Antibody variants against a DUF2281 domain-containing protein

The site on this DUF2281 domain-containing protein mixes charged side chains, nonpolar patches and exposed backbone across helices and loops. An antibody Fv must cover it while compensating the polar groups it strips of water. All structures and rankings here are computed predictions, and none comes from an assay.

Target: MNKENASKLWKMIQEAGLYLLGQLPSHPNHPKGRNPYAHVALCVKEKFGNSYKDIPDEKFQEVVDYINFLKENPS

Starting Fv: VH: QITLKESGPTLVKPTQTLTLTCTVSGFSGSFYVDNWIRQPPGKALEWLGVISKRGVTAYNAAFMSRLTITKDNSKNQVVLTMNNMDPVDTATYYCARSVFVRTSIQIAYWGQGTLVTVSS VL: DIQMTQSPSSLSASVGDRVTITCKASQDIMDNLAWYQQKPGKAPKLLIYDADKRYTGVPDRFSGSGYGTDFTFTISSLQPEDIATYFCQQNYALPVTFGQGTKLEIK

In silico complex, binder last:
Amino acid sequence: MNKENASKLWKMIQEAGLYLLGQLPSHPNHPKGRNPYAHVALCVKEKFGNSYKDIPDEKFQEVVDYINFLKENPS
Amino acid sequence: QITLKESGPTLVKPTQTLTLTCTVSGFSGSFYVDNWIRQPPGKALEWLGVISKRGVTAYNAAFMSRLTITKDNSKNQVVLTMNNMDPVDTATYYCARSVFVRTSIQIAYWGQGTLVTVSS
Amino acid sequence: DIQMTQSPSSLSASVGDRVTITCKASQDIMDNLAWYQQKPGKAPKLLIYDADKRYTGVPDRFSGSGYGTDFTFTISSLQPEDIATYFCQQNYALPVTFGQGTKLEIK
């Protein structure tokens, strides 16, 4: 992922994480809540097989669409 | 125009629990999160934690064992509770609101701060 | 945690001078860096966000640059009202962390 796109994706991950704050279930290993950025970043990594920074630029829009999907479908 | 104001005790004895209240007035749009941040005298600012509009928190791991942030939406208040205060916790405590600035989240609105001294 | 290191810790300059302050992150934070101004007895004010973008109402003599780990804040022509302490802040990761500050004085 090039420099400009990596920055855009990270800001989208952060925005999605903070948007979902309070919609994520409590977890026994995180009694004070979860790190909201880490949750969204992990979802992207699981979906695409790589950290957002290492996903090919050709898939930029697919990653954008998935992050927006996560915002609209919390779980 | 958003206004934040911290209130609470200015002197706390070691081992006591600090409770600070941030009263927020004005409108911040549809998205925001509220932070507690402190500044020990002559030192860098330290982020303590954040609470969402819906009351869900994230804390700095260094403080989370003694730190609780709550809110009372009926009074537009965000409350910091910090247990087992120590003289090293002497600092100016700020509440601050993060909002979108273009496409990024920034801590754009700060309260005036309140100095809390922890001593015998 | 990401450590933010500023240089210099204090600086004395004359009105009209170009002032430069640097900030170094302990890891790559991309452009997730903000600069704040804090006057004595007052809360910080946001000046620069995303490394190089001026916040609303900030005079154009204030600018920022950098990406990754090395960042620069510049006042192109120092004014008397610019006496303050200046902080960098990363918002790449939680916890949010701040530089120790640079105290700017007028000669």

Binder residues carry H: (heavy chain) or L: (light chain), target residues have no prefix, and numbering is sequential along each chain. Each candidate is made from and compared with the template, the best design so far.

The first candidate carries L:Asn91→Leu, at a CDR-L3 position whose backbone hydrogen-bonds to Gln14. It ranks about level, so the template stays. The bond persists, presumably because a backbone contact does not require the asparagine side chain.

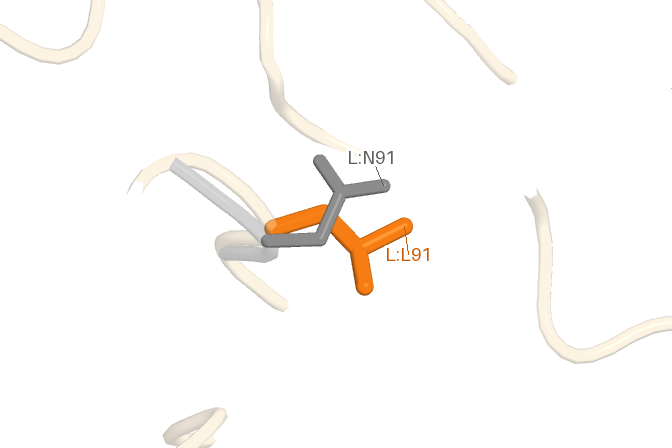
L:Asn91→Leu, with the old side chain gray and the new one orange; target residues, where drawn in close-ups, are blue. Dashes in these pictures mark polar contacts in a single prediction; only those that persist from model to model count as bonds in the text.

L:Asp31→Trp replaces a CDR-L1 residue that hydrogen-bonds to Ser7 and forms a salt bridge with Lys11. This candidate ranks far worse. No reliable pose emerges, but a bulky, neutral indole is probably a poor substitute for a carboxylate beside lysine.

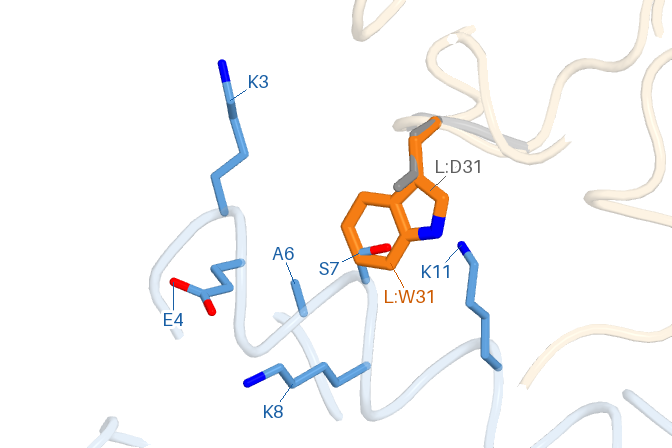
L:Asp31→Trp laid onto the template's pose, with target residues including Lys3, Ser7 and Lys11.

Nearby, L:Asp28→Asn neutralizes the salt-bridge partner of Lys53. The ranking hardly moves, and the mutation is not kept. Asparagine makes no lasting target contact, suggesting that this bridge contributes little.

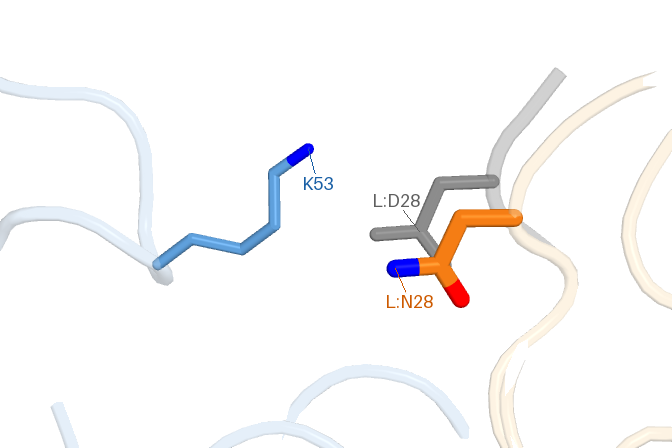
L:Asp28→Asn beside Lys53.

L:Asp31→Ser puts a small hydroxyl side chain in place of the acid that engages Ser7 and Lys11. It ranks worse. The pose is uncertain, but serine is unlikely to crowd anything, which points to the lost charge as the cost.

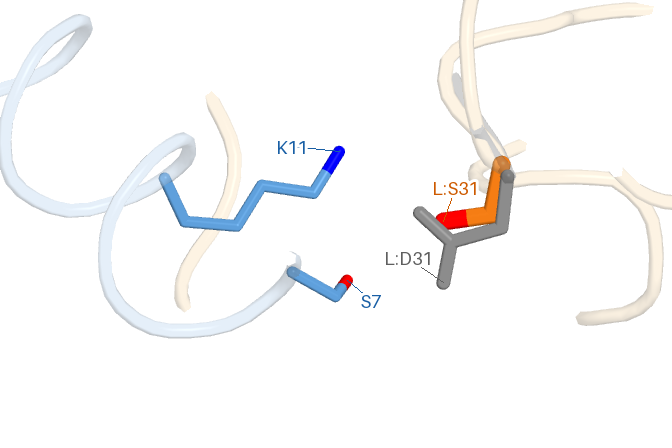
L:Asp31→Ser with Ser7 and Lys11.

L:Asp31→Tyr offers the same two target residues a phenol. The result ranks far worse, again without a dependable pose. Taken together, the substitutions here suggest that removing the carboxylate hurts and that aromatic bulk adds to the penalty, so L:Asp31 stays.

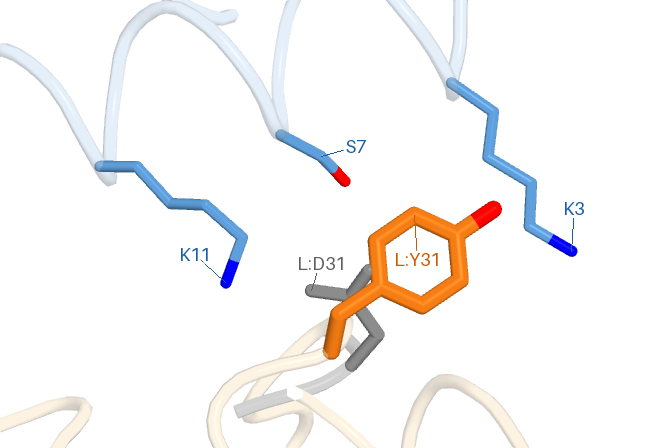
L:Asp31→Tyr with Lys3, Ser7 and Lys11.

In CDR-H2, H:Ser52→Asn lengthens a residue resting against Leu21. The candidate ranks better and becomes the template. Asparagine keeps that contact and hydrogen-bonds to the Leu18 backbone. Around it, H:Phe31 reaches Glu15, H:Val33 meets Leu18, and H:Arg54 bonds to the Tyr19 backbone. The amide probably reaches a carbonyl that serine cannot, helping seat the neighboring residues at the helix end.

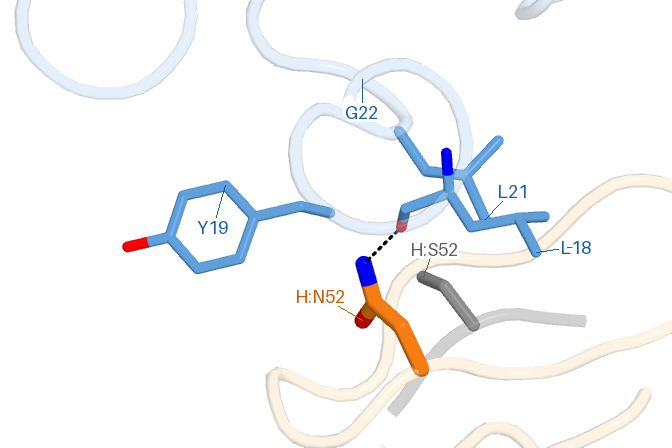
H:Ser52→Asn with Leu18, Tyr19, Leu21 and Gly22.

H:Phe100→Leu changes a CDR-H3 residue lying against Glu15. It also ranks better and is carried forward. Leucine touches the same target residue, so the contacts do not explain the gain, though a smaller side chain may fit more easily.

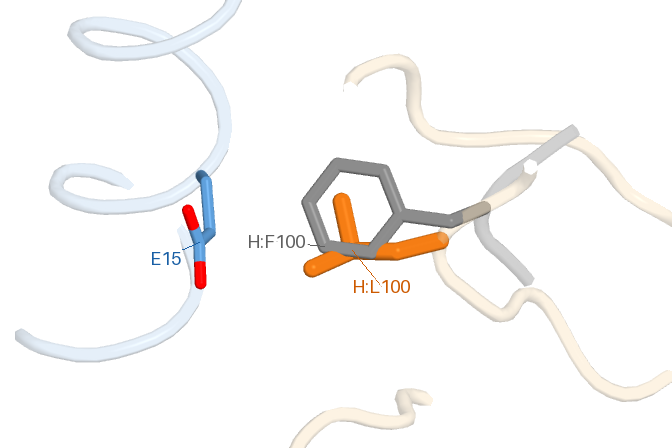
H:Phe100→Leu beside Glu15.

H:Asn52→Asp swaps an acid for the amide that bonds to the Leu18 backbone and touches Leu21. This ranks far worse. Aspartate bonds to the Gly22 backbone instead, and although contacts with Gly22 and Lys32 appear elsewhere, those that H:Phe31, H:Val33 and H:Arg54 gained with asparagine vanish. A carboxylate cannot donate hydrogen bonds to backbone carbonyls, which likely explains why such similar shapes fare so differently.

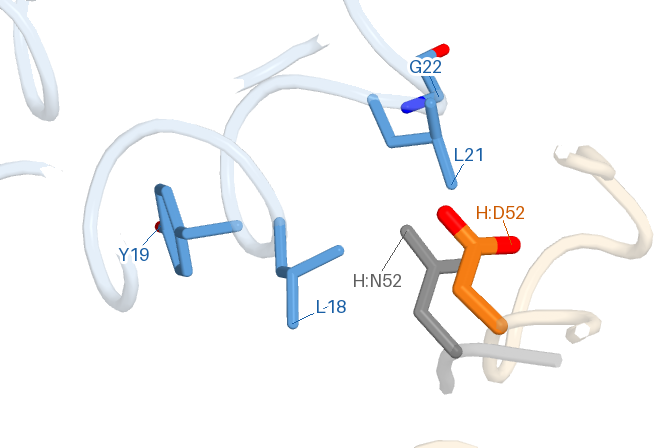
H:Asn52→Asp with Leu18, Tyr19, Leu21 and Gly22.

H:Val33→Met extends a CDR-H1 side chain that sits against Leu18. The candidate ranks far worse than the template. Methionine still touches Leu18, but H:Asn52 shifts its backbone bond from Leu18 to Leu21, H:Arg54 loses a hydrogen bond to Gln23, and H:Ile105 leaves Gln14. The extra length seems to displace the surrounding interface.

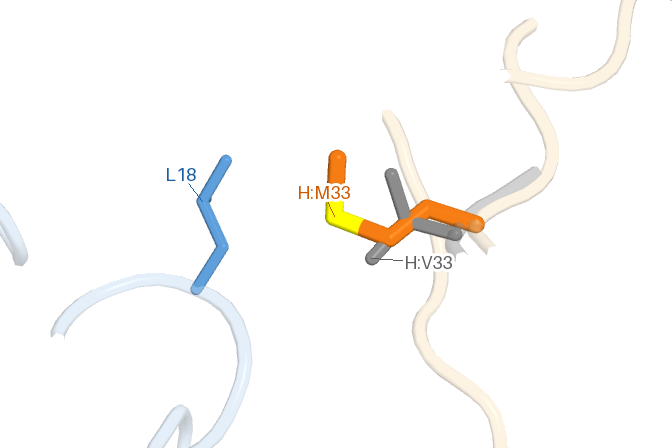
H:Val33→Met beside Leu18.

With H:Ser104→Tyr, a ring replaces a small CDR-H3 residue next to Lys11. It too ranks far worse. Tyrosine retains the contact, H:Val56 and H:Met64 pick up Gly22 and Lys32 respectively, and the bond from H:Arg54 to Gln23 disappears. Crowding near Lys11 is plausible, though the contacts do not establish it.

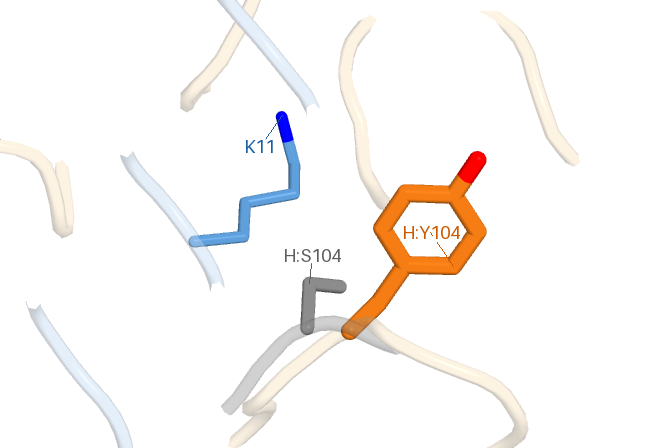
H:Ser104→Tyr beside Lys11.

H:Val56→Arg introduces a long, cationic side chain where CDR-H2 touches Leu21. The ranking is essentially unchanged, and the template keeps valine. Arginine lies along Leu21 and Gln23 and bonds to the Gly22 backbone, while H:Arg54 trades its packing against Gln23 for Tyr19. The cost of ordering and desolvating arginine may cancel the added contacts.

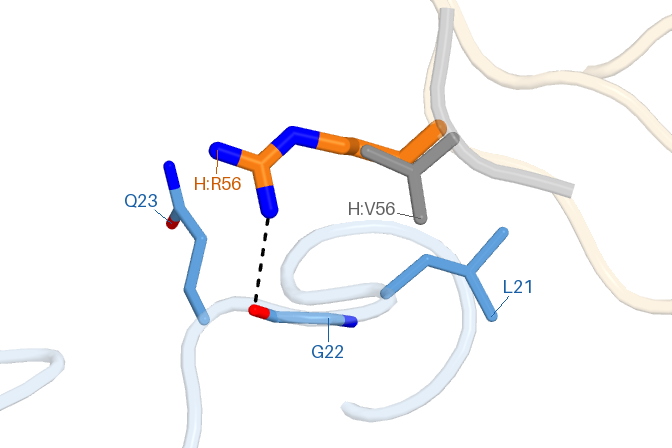
H:Val56→Arg with Leu21, Gly22 and Gln23.

H:Val33→Gly removes a side chain that covers part of Leu18. This candidate ranks worse. Glycine makes no stable contact, H:Phe31 loses Glu15 and Leu18, and H:Leu100 loses Glu15, although H:Tyr32 now engages that glutamate. Given the methionine result, valine appears to match the space available.

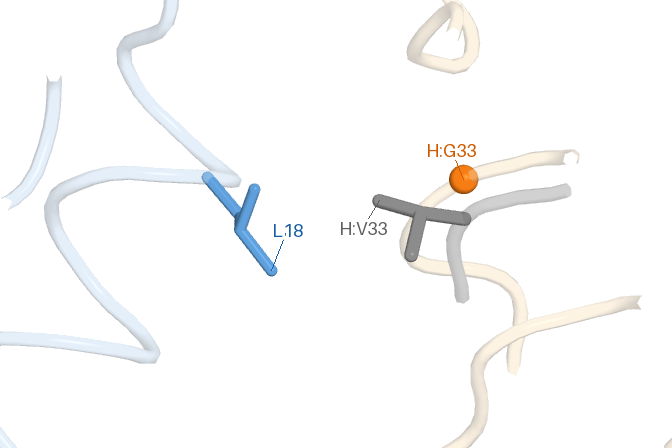
H:Val33→Gly beside Leu18.

L:Asn91→Asp places a charge on the residue whose backbone bonds to Gln14. It ranks far worse. That bond survives, while H:Arg54 loses its bond to Gln23. The contacts hardly account for so large a drop, but since leucine is tolerated, a poorly solvated charge is a possible cause.

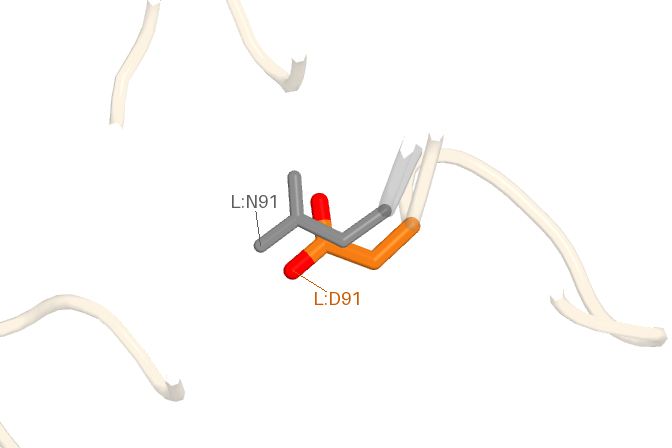
L:Asn91→Asp, with no target residue near enough to draw.

H:Val50→Ala trims a CDR-H2 residue that only grazes Leu18. The outcome is a far worse ranking. Alanine has no persistent target contact, and H:Arg54 comes away from Gln23. Valine may matter mainly as support for the surrounding loops.

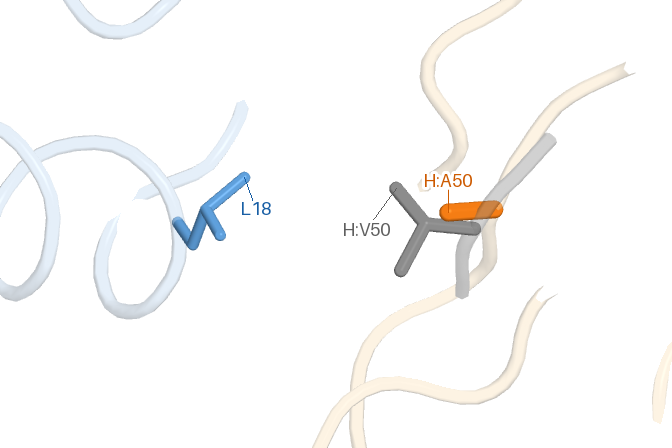
H:Val50→Ala near Leu18.

H:Tyr59→Phe takes the hydroxyl from a CDR-H2 residue that touches Lys32 in the starting design but has no consistent contact in the template. The two rank about equally, and tyrosine stays. Phenylalanine does not engage the target either, so the hydroxyl seems dispensable.

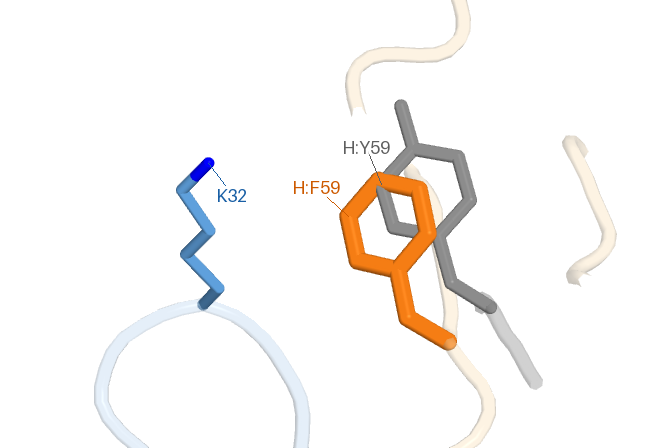
H:Tyr59→Phe near Lys32.

H:Val56→Gly/H:Ala58→Tyr alters two CDR-H2 residues that both contact Leu21. The pair ranks better and enters the template. Tyrosine spreads over Leu21, Arg34, Asn35 and Pro36, while glycine just brushes Leu21 and Gly22. H:Asn52 gives up packing against Leu21 but adds backbone bonds to Tyr19 and Leu21, H:Arg54 loses its Tyr19 bond, and H:Met64 meets Lys32. The ring may supply broad packing while glycine makes room, but neither mutation is tested alone.

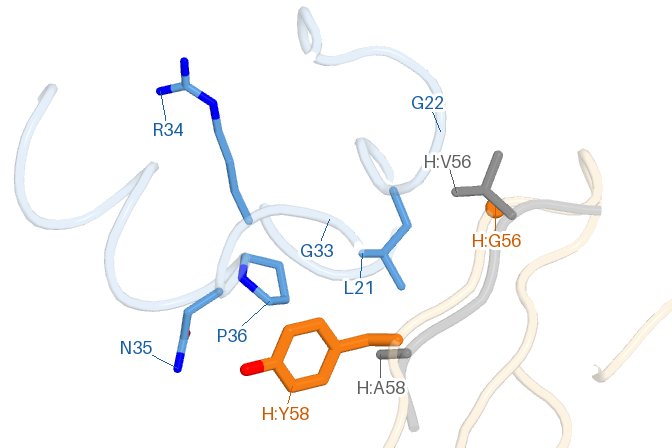
H:Val56→Gly/H:Ala58→Tyr with Leu21, Gly22, Gly33, Arg34, Asn35 and Pro36.

H:Phe31→Asp/H:Gly56→Val replaces the CDR-H1 ring lying on Glu15 and Leu18 and restores valine where glycine skims Leu21 and Gly22. This combination ranks worse. Aspartate touches Tyr19 instead, valine presses against Leu21 and Gly22, and H:Met64 and H:Ile105 lose Lys32 and Gln14 respectively. Uncovering Leu18, placing an acid near Glu15 or crowding H:Tyr58 could each contribute, and the effects cannot be separated.

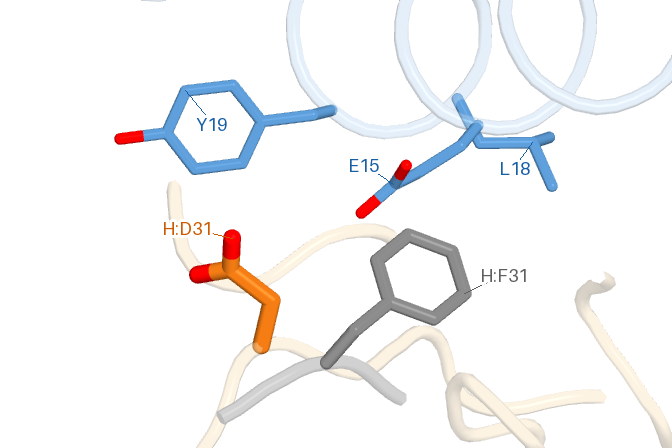
H:Phe31→Asp with Glu15, Leu18 and Tyr19.

The best design overall carries H:Ser52→Asn/H:Val56→Gly/H:Ala58→Tyr/H:Phe100→Leu. It ranks far better than the start, and its interface is predicted with confidence.

Final Fv: VH: QITLKESGPTLVKPTQTLTLTCTVSGFSGSFYVDNWIRQPPGKALEWLGVINKRGGTYYNAAFMSRLTITKDNSKNQVVLTMNNMDPVDTATYYCARSVLVRTSIQIAYWGQGTLVTVSS VL: DIQMTQSPSSLSASVGDRVTITCKASQDIMDNLAWYQQKPGKAPKLLIYDADKRYTGVPDRFSGSGYGTDFTFTISSLQPEDIATYFCQQNYALPVTFGQGTKLEIK

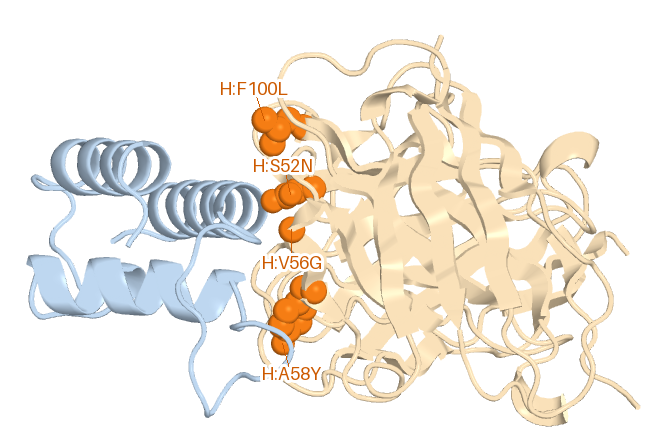
The final complex, with the target pale blue, the binder pale orange and side chains that differ from the start as orange spheres.

Against this target, the predictions favor an acid at L:Asp31, which joins L:Asp50 and L:Asn32 around Lys11, and a neutral hydrogen-bond donor at H:Asn52 for the backbone of Leu18, Tyr19 and Leu21. Near Leu18 they favor closely fitted nonpolar side chains, with H:Val33 and H:Val50 alongside H:Phe31 and H:Ile105. They prefer H:Leu100 to phenylalanine against Glu15, and H:Tyr58 paired with H:Gly56 to span Leu21 and Arg34 through Pro36. L:Met30, L:Tyr92 and L:Leu94 cover Trp10, Pro36 and Tyr37 in the model, though no candidate tests them.

The predictions are largely indifferent to the Lys53 salt bridge and the H:Tyr59 hydroxyl. They disfavor acids in place of H:Asn52 or L:Asn91, aromatic bulk in place of L:Asp31 or H:Ser104, lengthening H:Val33, and shrinking either H:Val33 or H:Val50.